The target is the DUF7673 domain-containing protein from Methylomonas, and the site considered here poses a mixed chemical problem. Helices offer a greasy patch of leucine, proline and alanine side chains, while charged residues of both signs crowd its edges, along with nearby loops. A binder must bury oily surface in the middle and still satisfy the charges around it. The binder is a nanobody, a single antibody domain that makes contact mostly through three loops, CDR1 to CDR3. Every structure and every ranking below came from computation; nothing was measured in a laboratory. Residues are numbered sequentially along each chain as shown.

Target sequence: MERFFRQIAEQDAERQTVTTVGLPALTRLAAVAERDTGQAGTVRAFLLSLYNGYRFPFNLTKLRGLDKALFDDCLAVLALDARATAKEIHHYLDNGDECFQRWAQGGAE

Starting nanobody: QVQLQESGGGLVQPGGSLRLSCAASGSISSDVVMGWYRQPPGKQREWVATISDAGIKAYADSVKGRFAISRDNAKNTVYLQMNDLKPEDTAVYYCNAFVGSRVSWGQGTQVTVSS

A model of the two together, with the target as the first chain:
């Protein structure tokens, strides 16, 4: 009984933590995705794969090309999407539908 | 280096409004991402809202619909409009800025919502 309530509290704390860290990380990655820089393409592809993995498959080895800060943000967003799963990834952002539609139209593969 | 100065905190009654400002100075790139965090009494610092240079915004669920983040890129200033304030919004509010891999924090401004 006591162990069961402790496990529930730990799961709730995890969801709060991944949301608190993941939402700013998602906002930072979205800003990178809007740019035409060397790392922007990888970030767009990563975010699109969370949006629709069938349409936008993502080669995980592309993460090797990201700076540490961007890599850590990708991990935080992955944790947000997989461990909280409160919303579709684009719905966390205030104008997310518009952003993801724009990136999807620019991505050939 | 980026230096941040928050202002606009104070004492307000429940249901009231406050507008926080965070002025950024120093070596600022156009790709800076800024945000607001808060630390309630006896609790850990928690995220409130974030805004990118392109105007992409996200909010914590606890403030969505009541708080609005905005920025004036010409002034390098980010604002947090806080409406319908509640006692649970009482906290020290901190501004931050991400420039590349570096984060800078402000000193904080106290917001107290009390009858």

In the starting model, nanobody Ile56 in CDR2 sat in the greasy patch, against target Ala30, Glu34, Leu93 and Cys99. Framework Trp47 covered target Thr20, Leu23 and Pro24, and Thr50 in CDR2 lay on target Thr27. Nanobody Asp53 formed a salt bridge with target Arg35, and framework Asp61 formed another with target Lys87. In CDR1, Asp31 met target Arg35 and Val33 met target Arg28. Phe98 in CDR3 also rested on Arg28.

The first variant carried I51H/A58K, two substitutions in CDR2. It underperformed the starting design by a wide margin in silico, so the start remained the best design so far. Ile51 had only grazed target Thr27, and Ala58 had lightly touched Thr27, Tyr92 and Leu93. With His51 and Lys58, the model no longer settled on a trustworthy placement. Larger, polar side chains may have fitted poorly in this tight, partly oily area, though the pair cannot be separated.

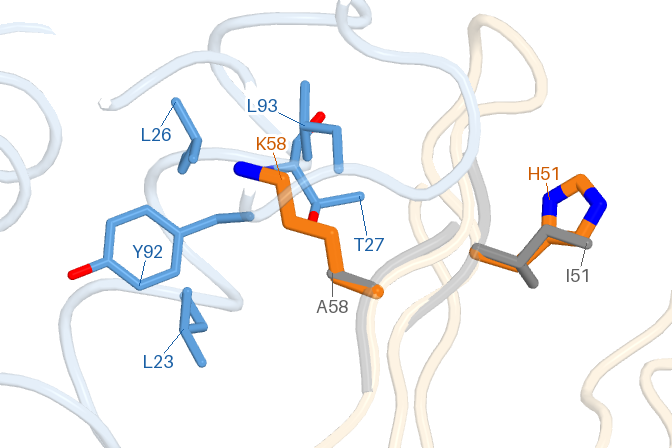
I51H and A58K laid onto the earlier design's pose, with the old side chains in gray, the new ones in orange and target residues, including Thr27, Tyr92 and Leu93, in blue. Dashes in these pictures mark polar contacts in a single prediction; the discussion ignores those that don't recur across predictions.

The next variant, S52R/I56S, again changed CDR2. It fell far short of the best design so far in silico, and was dropped. Ser52 had rested on target Ala31, and Ile56 had filled the greasy patch. The prediction offered no reliable pose for Arg52 and Ser56. A plausible reason is that serine is too small and polar to replace isoleucine's oily contact, but the bulky arginine may have contributed too.

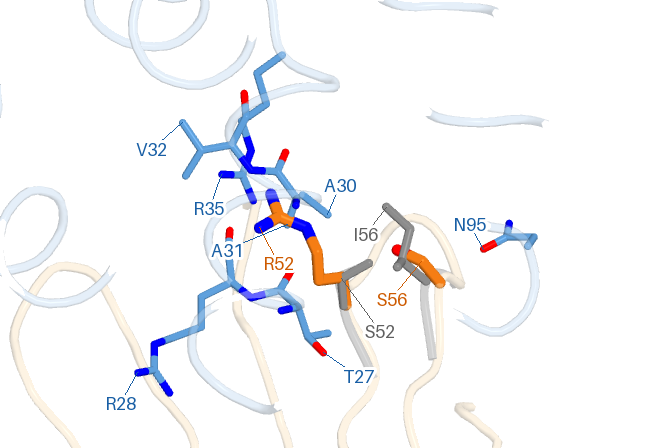
S52R and I56S laid onto the earlier design's pose, near target Ala30, Ala31 and Arg35.

D53S/F98I paired a CDR2 substitution with one in CDR3. This variant also underperformed heavily in silico, leaving the starting design in place. Asp53 had bridged to target Arg35, and Phe98 had lain against target Arg28. Serine has no charge to offer an arginine, and isoleucine has no aromatic ring; either loss might have mattered. No dependable pose remained to show which.

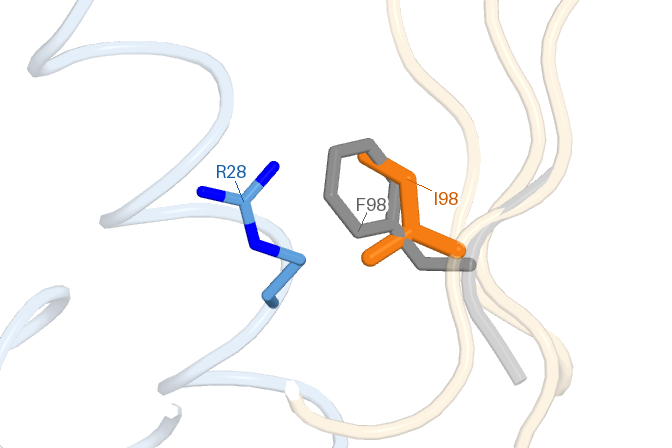
F98I laid onto the earlier design's pose, beside target Arg28.

In T50V/I56A, both CDR2 substitutions kept the side chains small or oily. The variant nonetheless underperformed by a large margin in silico and was not kept. Here a pose survived, but it had shifted: Val50 moved from target Thr27 to Leu23, while Ala56 touched Thr27 instead of the four residues Ile56 had covered. Nanobody Asp31 and Ser52 also lost their packing on target Arg35 and Ala31. Alanine probably left too little bulk to hold the original arrangement.

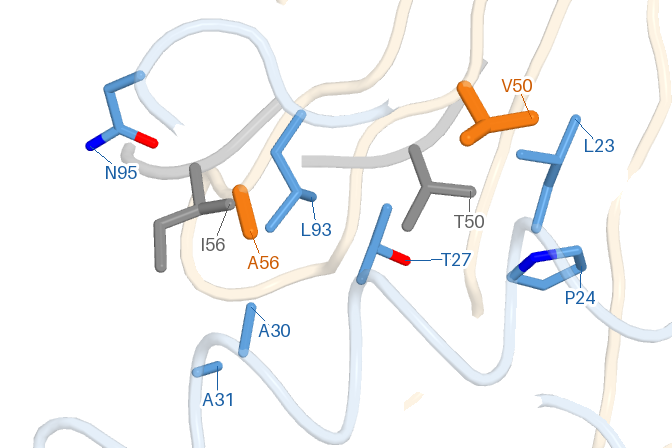
T50V and I56A near target Leu23, Thr27, Ala30 and Leu93.

S52I/Y59L put two oily side chains into CDR2. Far behind the best design so far in silico, this variant was also set aside. Ser52 had packed on target Ala31, and Tyr59 had only brushed target Leu23 and Asp94. The model gave no confident arrangement for the replacements. Isoleucine's added bulk at position 52 may have been hard to accommodate, but the leucine at 59 could equally have been involved.

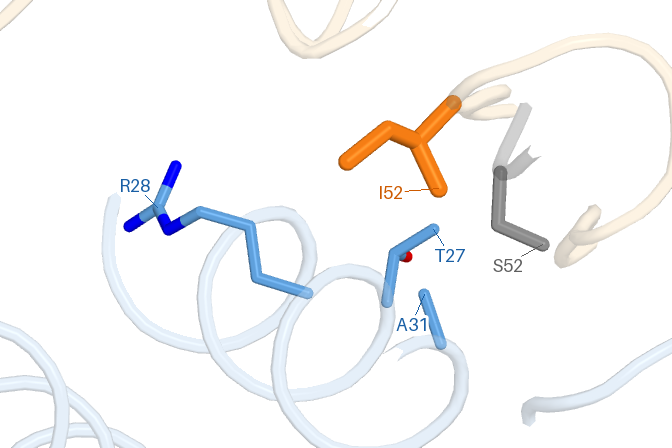
S52I near target Thr27, Arg28 and Ala31.

A54R/F98Y changed one residue in CDR2 and one in CDR3. This variant outperformed the starting design in silico and became the best design so far. Ala54 had made no steady contact with the target; Arg54 packed on target Glu34 and formed a salt bridge with it. Tyr98 kept the packing on target Arg28 and added a hydrogen bond. These gains plausibly outweighed the loss of the salt bridge between nanobody Asp61 and target Lys87, but the two substitutions were tested together.

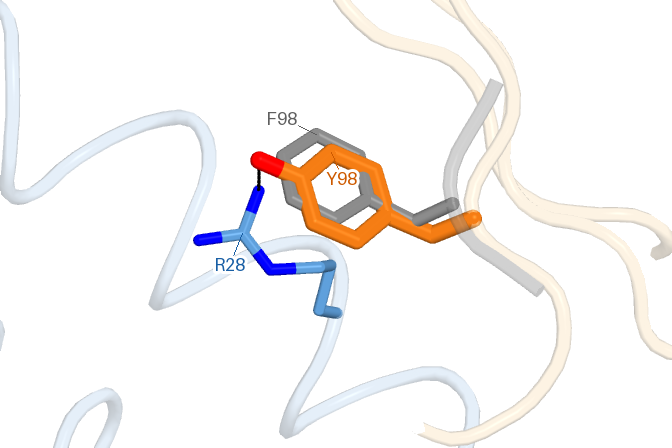
F98Y beside target Arg28.

From this new reference, Y59A/V99R altered the edge of CDR2 and a CDR3 residue. The variant neither outperformed nor underperformed in silico, and the best design so far was left unchanged. Tyr59 had touched target Leu23 and Asp94 only lightly, and Ala59 still grazed Leu23. Neither Val99 nor Arg99 held a steady contact with the target. Little was at stake at either position, which fits the level result, although nanobody Trp47 lost its packing on target Thr20.

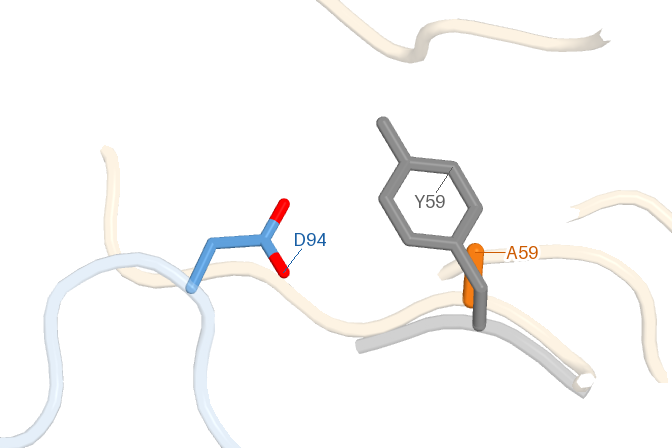
Y59A near target Asp94.

D53E/I56N combined a conservative-looking substitution with a polar one, both in CDR2. It underperformed by a wide margin in silico and was discarded. Asp53 had bridged to target Arg35, while Ile56 had packed on target Ala30, Glu34, Leu93 and Cys99. No firm pose was predicted for the pair. Glutamate keeps the negative charge but is longer, and asparagine is poorly suited to a greasy patch; the result does not tell these causes apart.

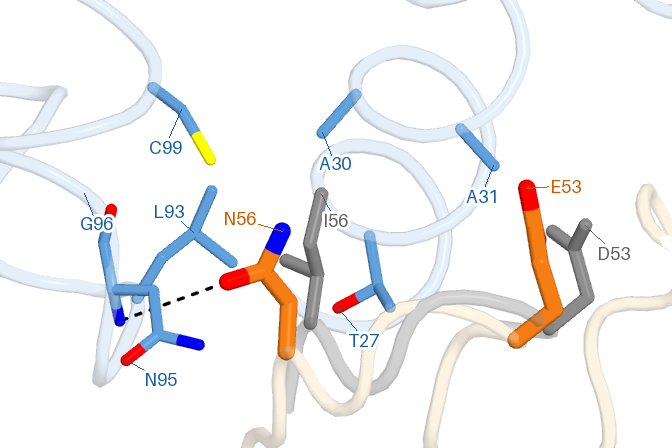
D53E and I56N near target Ala30, Leu93 and Cys99.

With S30G/Y98N, the substitutions fell in CDR1 and CDR3. The variant underperformed the best design so far in silico, so it went no further. Gly30 gained a hydrogen bond from its backbone to target Arg35, where Ser30 had made only light contact. Asn98 still packed on target Arg28 but lost tyrosine's hydrogen bond to it. The loss of the aromatic ring may have cost more than the new backbone contact returned.

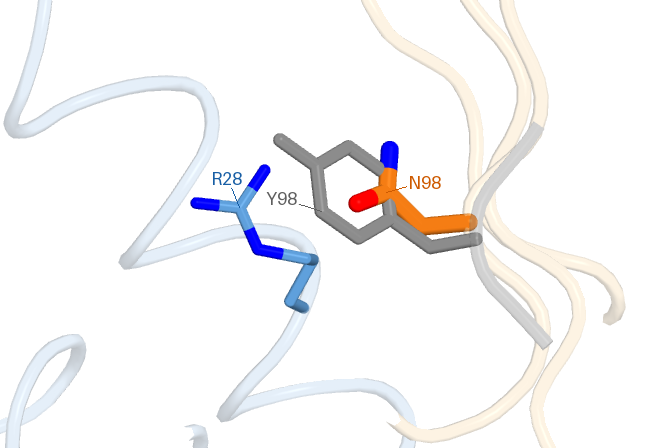
Y98N beside target Arg28.

I51L/A58V made two modest, oily changes in CDR2. This variant, too, underperformed in silico, and the reference stayed put. Leu51 lost the light touch on target Thr27, and Val58 kept only slight contact with Thr27 and Tyr92. Elsewhere, nanobody Ile56 lost its packing on target Ala30, and the backbone hydrogen bond between nanobody Lys57 and target Asp94 disappeared. Even small changes of shape here may disturb neighboring contacts.

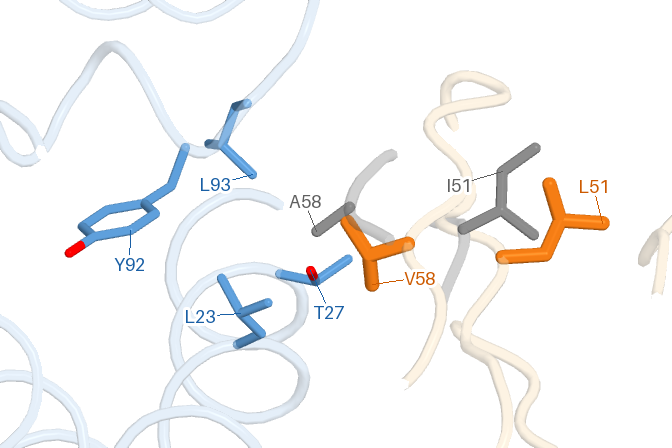
I51L and A58V near target Leu23, Thr27, Tyr92 and Leu93.

I56T/Y98W tested a smaller, more polar residue in CDR2 and a larger aromatic one in CDR3. It underperformed in silico and was not carried forward. Thr56 gained a hydrogen bond to target Asn95 and still packed on Leu93, but gave up Ala30, Glu34 and Cys99. Trp98 stayed against target Arg28 without tyrosine's hydrogen bond. The reduced oily contact at 56 is a reasonable explanation, though not an isolated one.

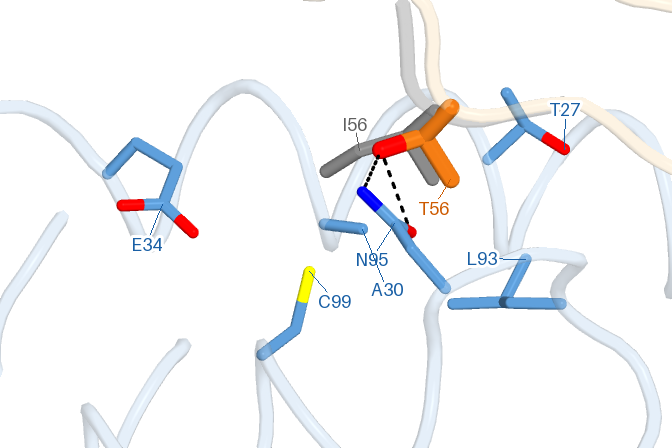
I56T near target Ala30, Glu34, Leu93 and Asn95.

D53N/Y98I then removed a charge from CDR2 and an aromatic ring from CDR3. In silico the variant underperformed drastically, and the best design so far was retained. Asp53 had paired with target Arg35; Tyr98 had both packed on and hydrogen-bonded to target Arg28. The prediction lost any convincing pose. Asparagine resembles aspartate in size but lacks its charge, so the missing salt bridge may be part of the reason, alongside the missing ring.

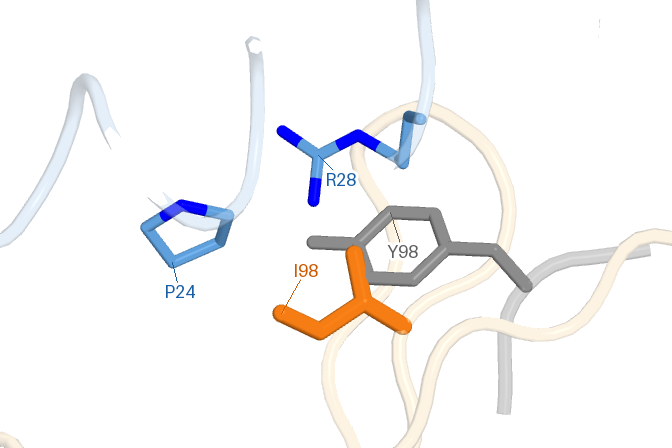
Y98I near target Pro24 and Arg28.

S52G/V103S trimmed a CDR2 side chain and made a CDR3 residue more polar. This variant outperformed its predecessor in silico and took over as the best design so far. Gly52 still lightly touched target Ala31, and position 103 met no target residue steadily before or after. Nanobody Asp31 gained a backbone hydrogen bond to target Arg35, and Tyr59 packed on target Asp94, but Arg54 lost its salt bridge with target Glu34 and Trp47 its packing on Thr20. These mixed changes do not clearly explain the gain.

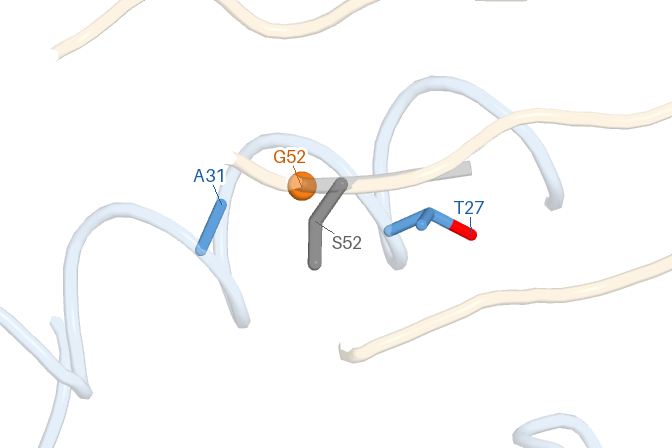
S52G near target Thr27 and Ala31.

On that background, Y59A/S101G reduced side chains in CDR2 and CDR3. The variant outperformed again in silico and became the new best design so far. Ala59 only grazed target Asp94, on which Tyr59 had packed, and Gly101 kept the faint contact with target Ala69 that Ser101 had made. The local contacts offer no direct reason for the improvement; they suggest only that neither larger side chain was needed.

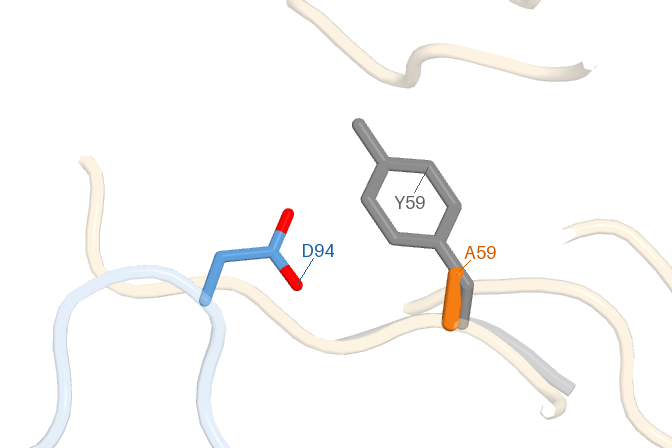
Y59A near target Asp94.

D31K/I56E reversed a charge in CDR1 and introduced one in CDR2. It underperformed by a large margin in silico and was rejected. Lys31 kept its backbone hydrogen bond to target Arg35 and its packing there, but lost aspartate's salt bridge. Glu56 lay close to target Glu34 and no longer touched Leu93, Cys99 or Trp103, which Ile56 had covered. Both substitutions brought like charges together, a likely source of repulsion.

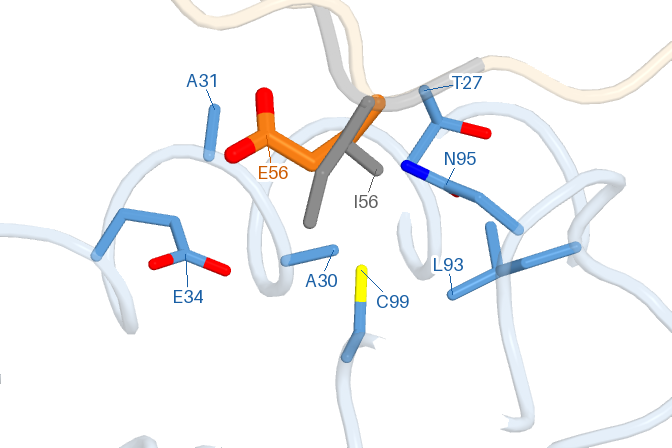
I56E near target Ala30, Glu34, Leu93 and Cys99.

R54S/Y98F shortened a CDR2 side chain and removed a hydroxyl group in CDR3. In silico this variant performed on a par with the best design so far, which was kept. Ser54 still packed on target Glu34 but lost the hydrogen bond that Arg54's side chain had made to the Glu34 backbone. Phe98 stayed on target Arg28 and also reached Ala69. The retained ring and the added contact may have balanced the loss at 54.

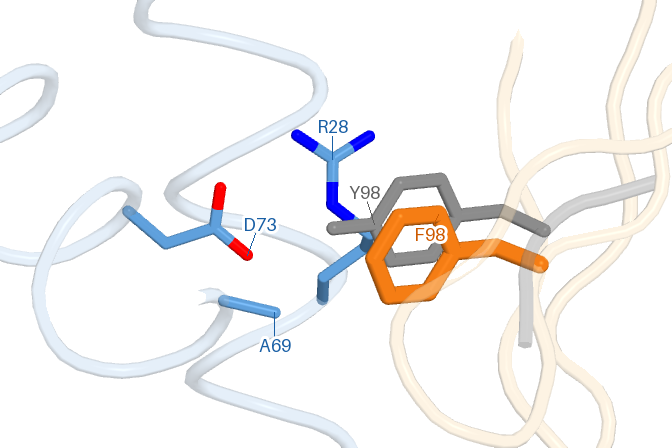
Y98F near target Arg28, Ala69 and Asp73.

I56W/Y98I exchanged an oily residue for a much larger one in CDR2 and an aromatic residue for a branched one in CDR3. The variant underperformed severely in silico, and nothing was carried forward. Ile56 had packed on target Ala30, Glu34, Leu93, Cys99 and Trp103, and Tyr98 on Arg28. No credible pose remained. Tryptophan is oily but may be too large for this spot; the loss of the ring at 98 is a second possible cause.

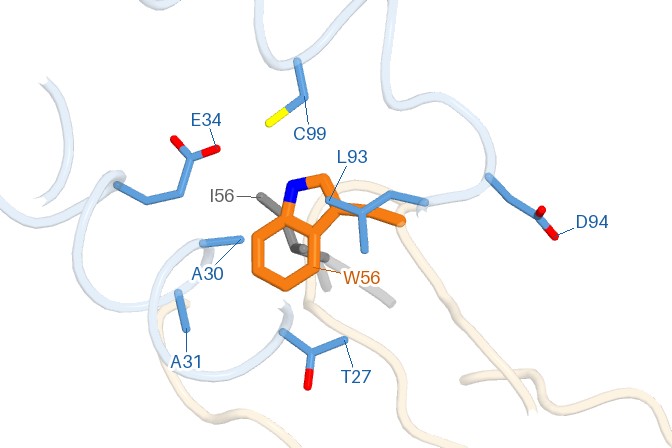
I56W near target Ala30, Glu34, Leu93 and Cys99.

D31L/G100R replaced a charged CDR1 residue and added a charge in CDR3. It underperformed in silico, so the best design so far stood. Leu31 lost everything Asp31 had shared with target Arg35: the salt bridge, the backbone hydrogen bond and the packing. Arg100, like Gly100, only skimmed target Ala69, and nanobody Arg54 now sat near target Arg35, a like charge. Losing the negative charge at 31 is the likeliest reason.

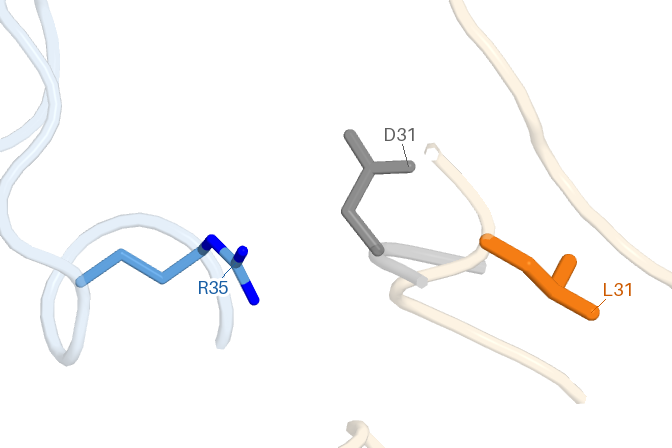
D31L beside target Arg35.

The overall best was therefore the variant that introduced Y59A/S101G, which also carried A54R, F98Y, S52G and V103S. It outperformed the starting design by a wide margin in silico, with a confidently predicted interface.

Final nanobody: QVQLQESGGGLVQPGGSLRLSCAASGSISSDVVMGWYRQPPGKQREWVATIGDRGIKAAADSVKGRFAISRDNAKNTVYLQMNDLKPEDTAVYYCNAYVGGRSSWGQGTQVTVSS

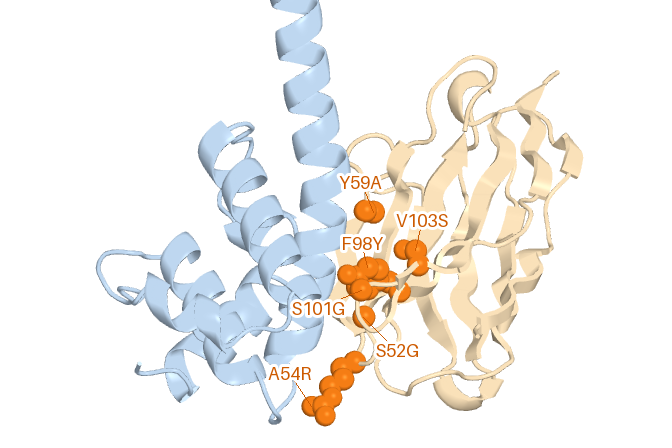
The whole final complex, with the target in pale blue, the nanobody in pale orange and the side chains that differ from the start as orange spheres.

For this target, the predictions favor a medium-sized, oily side chain at nanobody position 56, set among target Ala30, Glu34, Leu93, Cys99 and Trp103. Every replacement of Ile56, whether smaller, polar, charged or much larger, ranked lower, though always alongside another substitution. They also favor aspartate at 53 and 31, facing target Arg35. Serine, asparagine and even glutamate at 53 all came with heavy losses, and lysine or leucine at 31 also ranked lower, again always in pairs.

At position 98, an aromatic side chain against target Arg28 looks most suitable. Tyrosine and phenylalanine both appeared in strong designs; isoleucine and asparagine did not, and tryptophan remains uncertain because it was tested with I56T. Arginine at 54 can reach target Glu34, but serine in its place, paired with Y98F, cost nothing overall, so it seems helpful rather than essential.

Near the center of CDR2, the predictions favor small residues: glycine at 52, where arginine and isoleucine fared badly, and alanine at 58, where lysine and valine did. Alanine was also well tolerated at 59. What to avoid, on this evidence, is polarity or excess bulk in the greasy patch, lost negative charge opposite Arg35, and negative charge beside Glu34. Because the substitutions were always tested in pairs, each of these lessons is a well-supported guess rather than an isolated effect.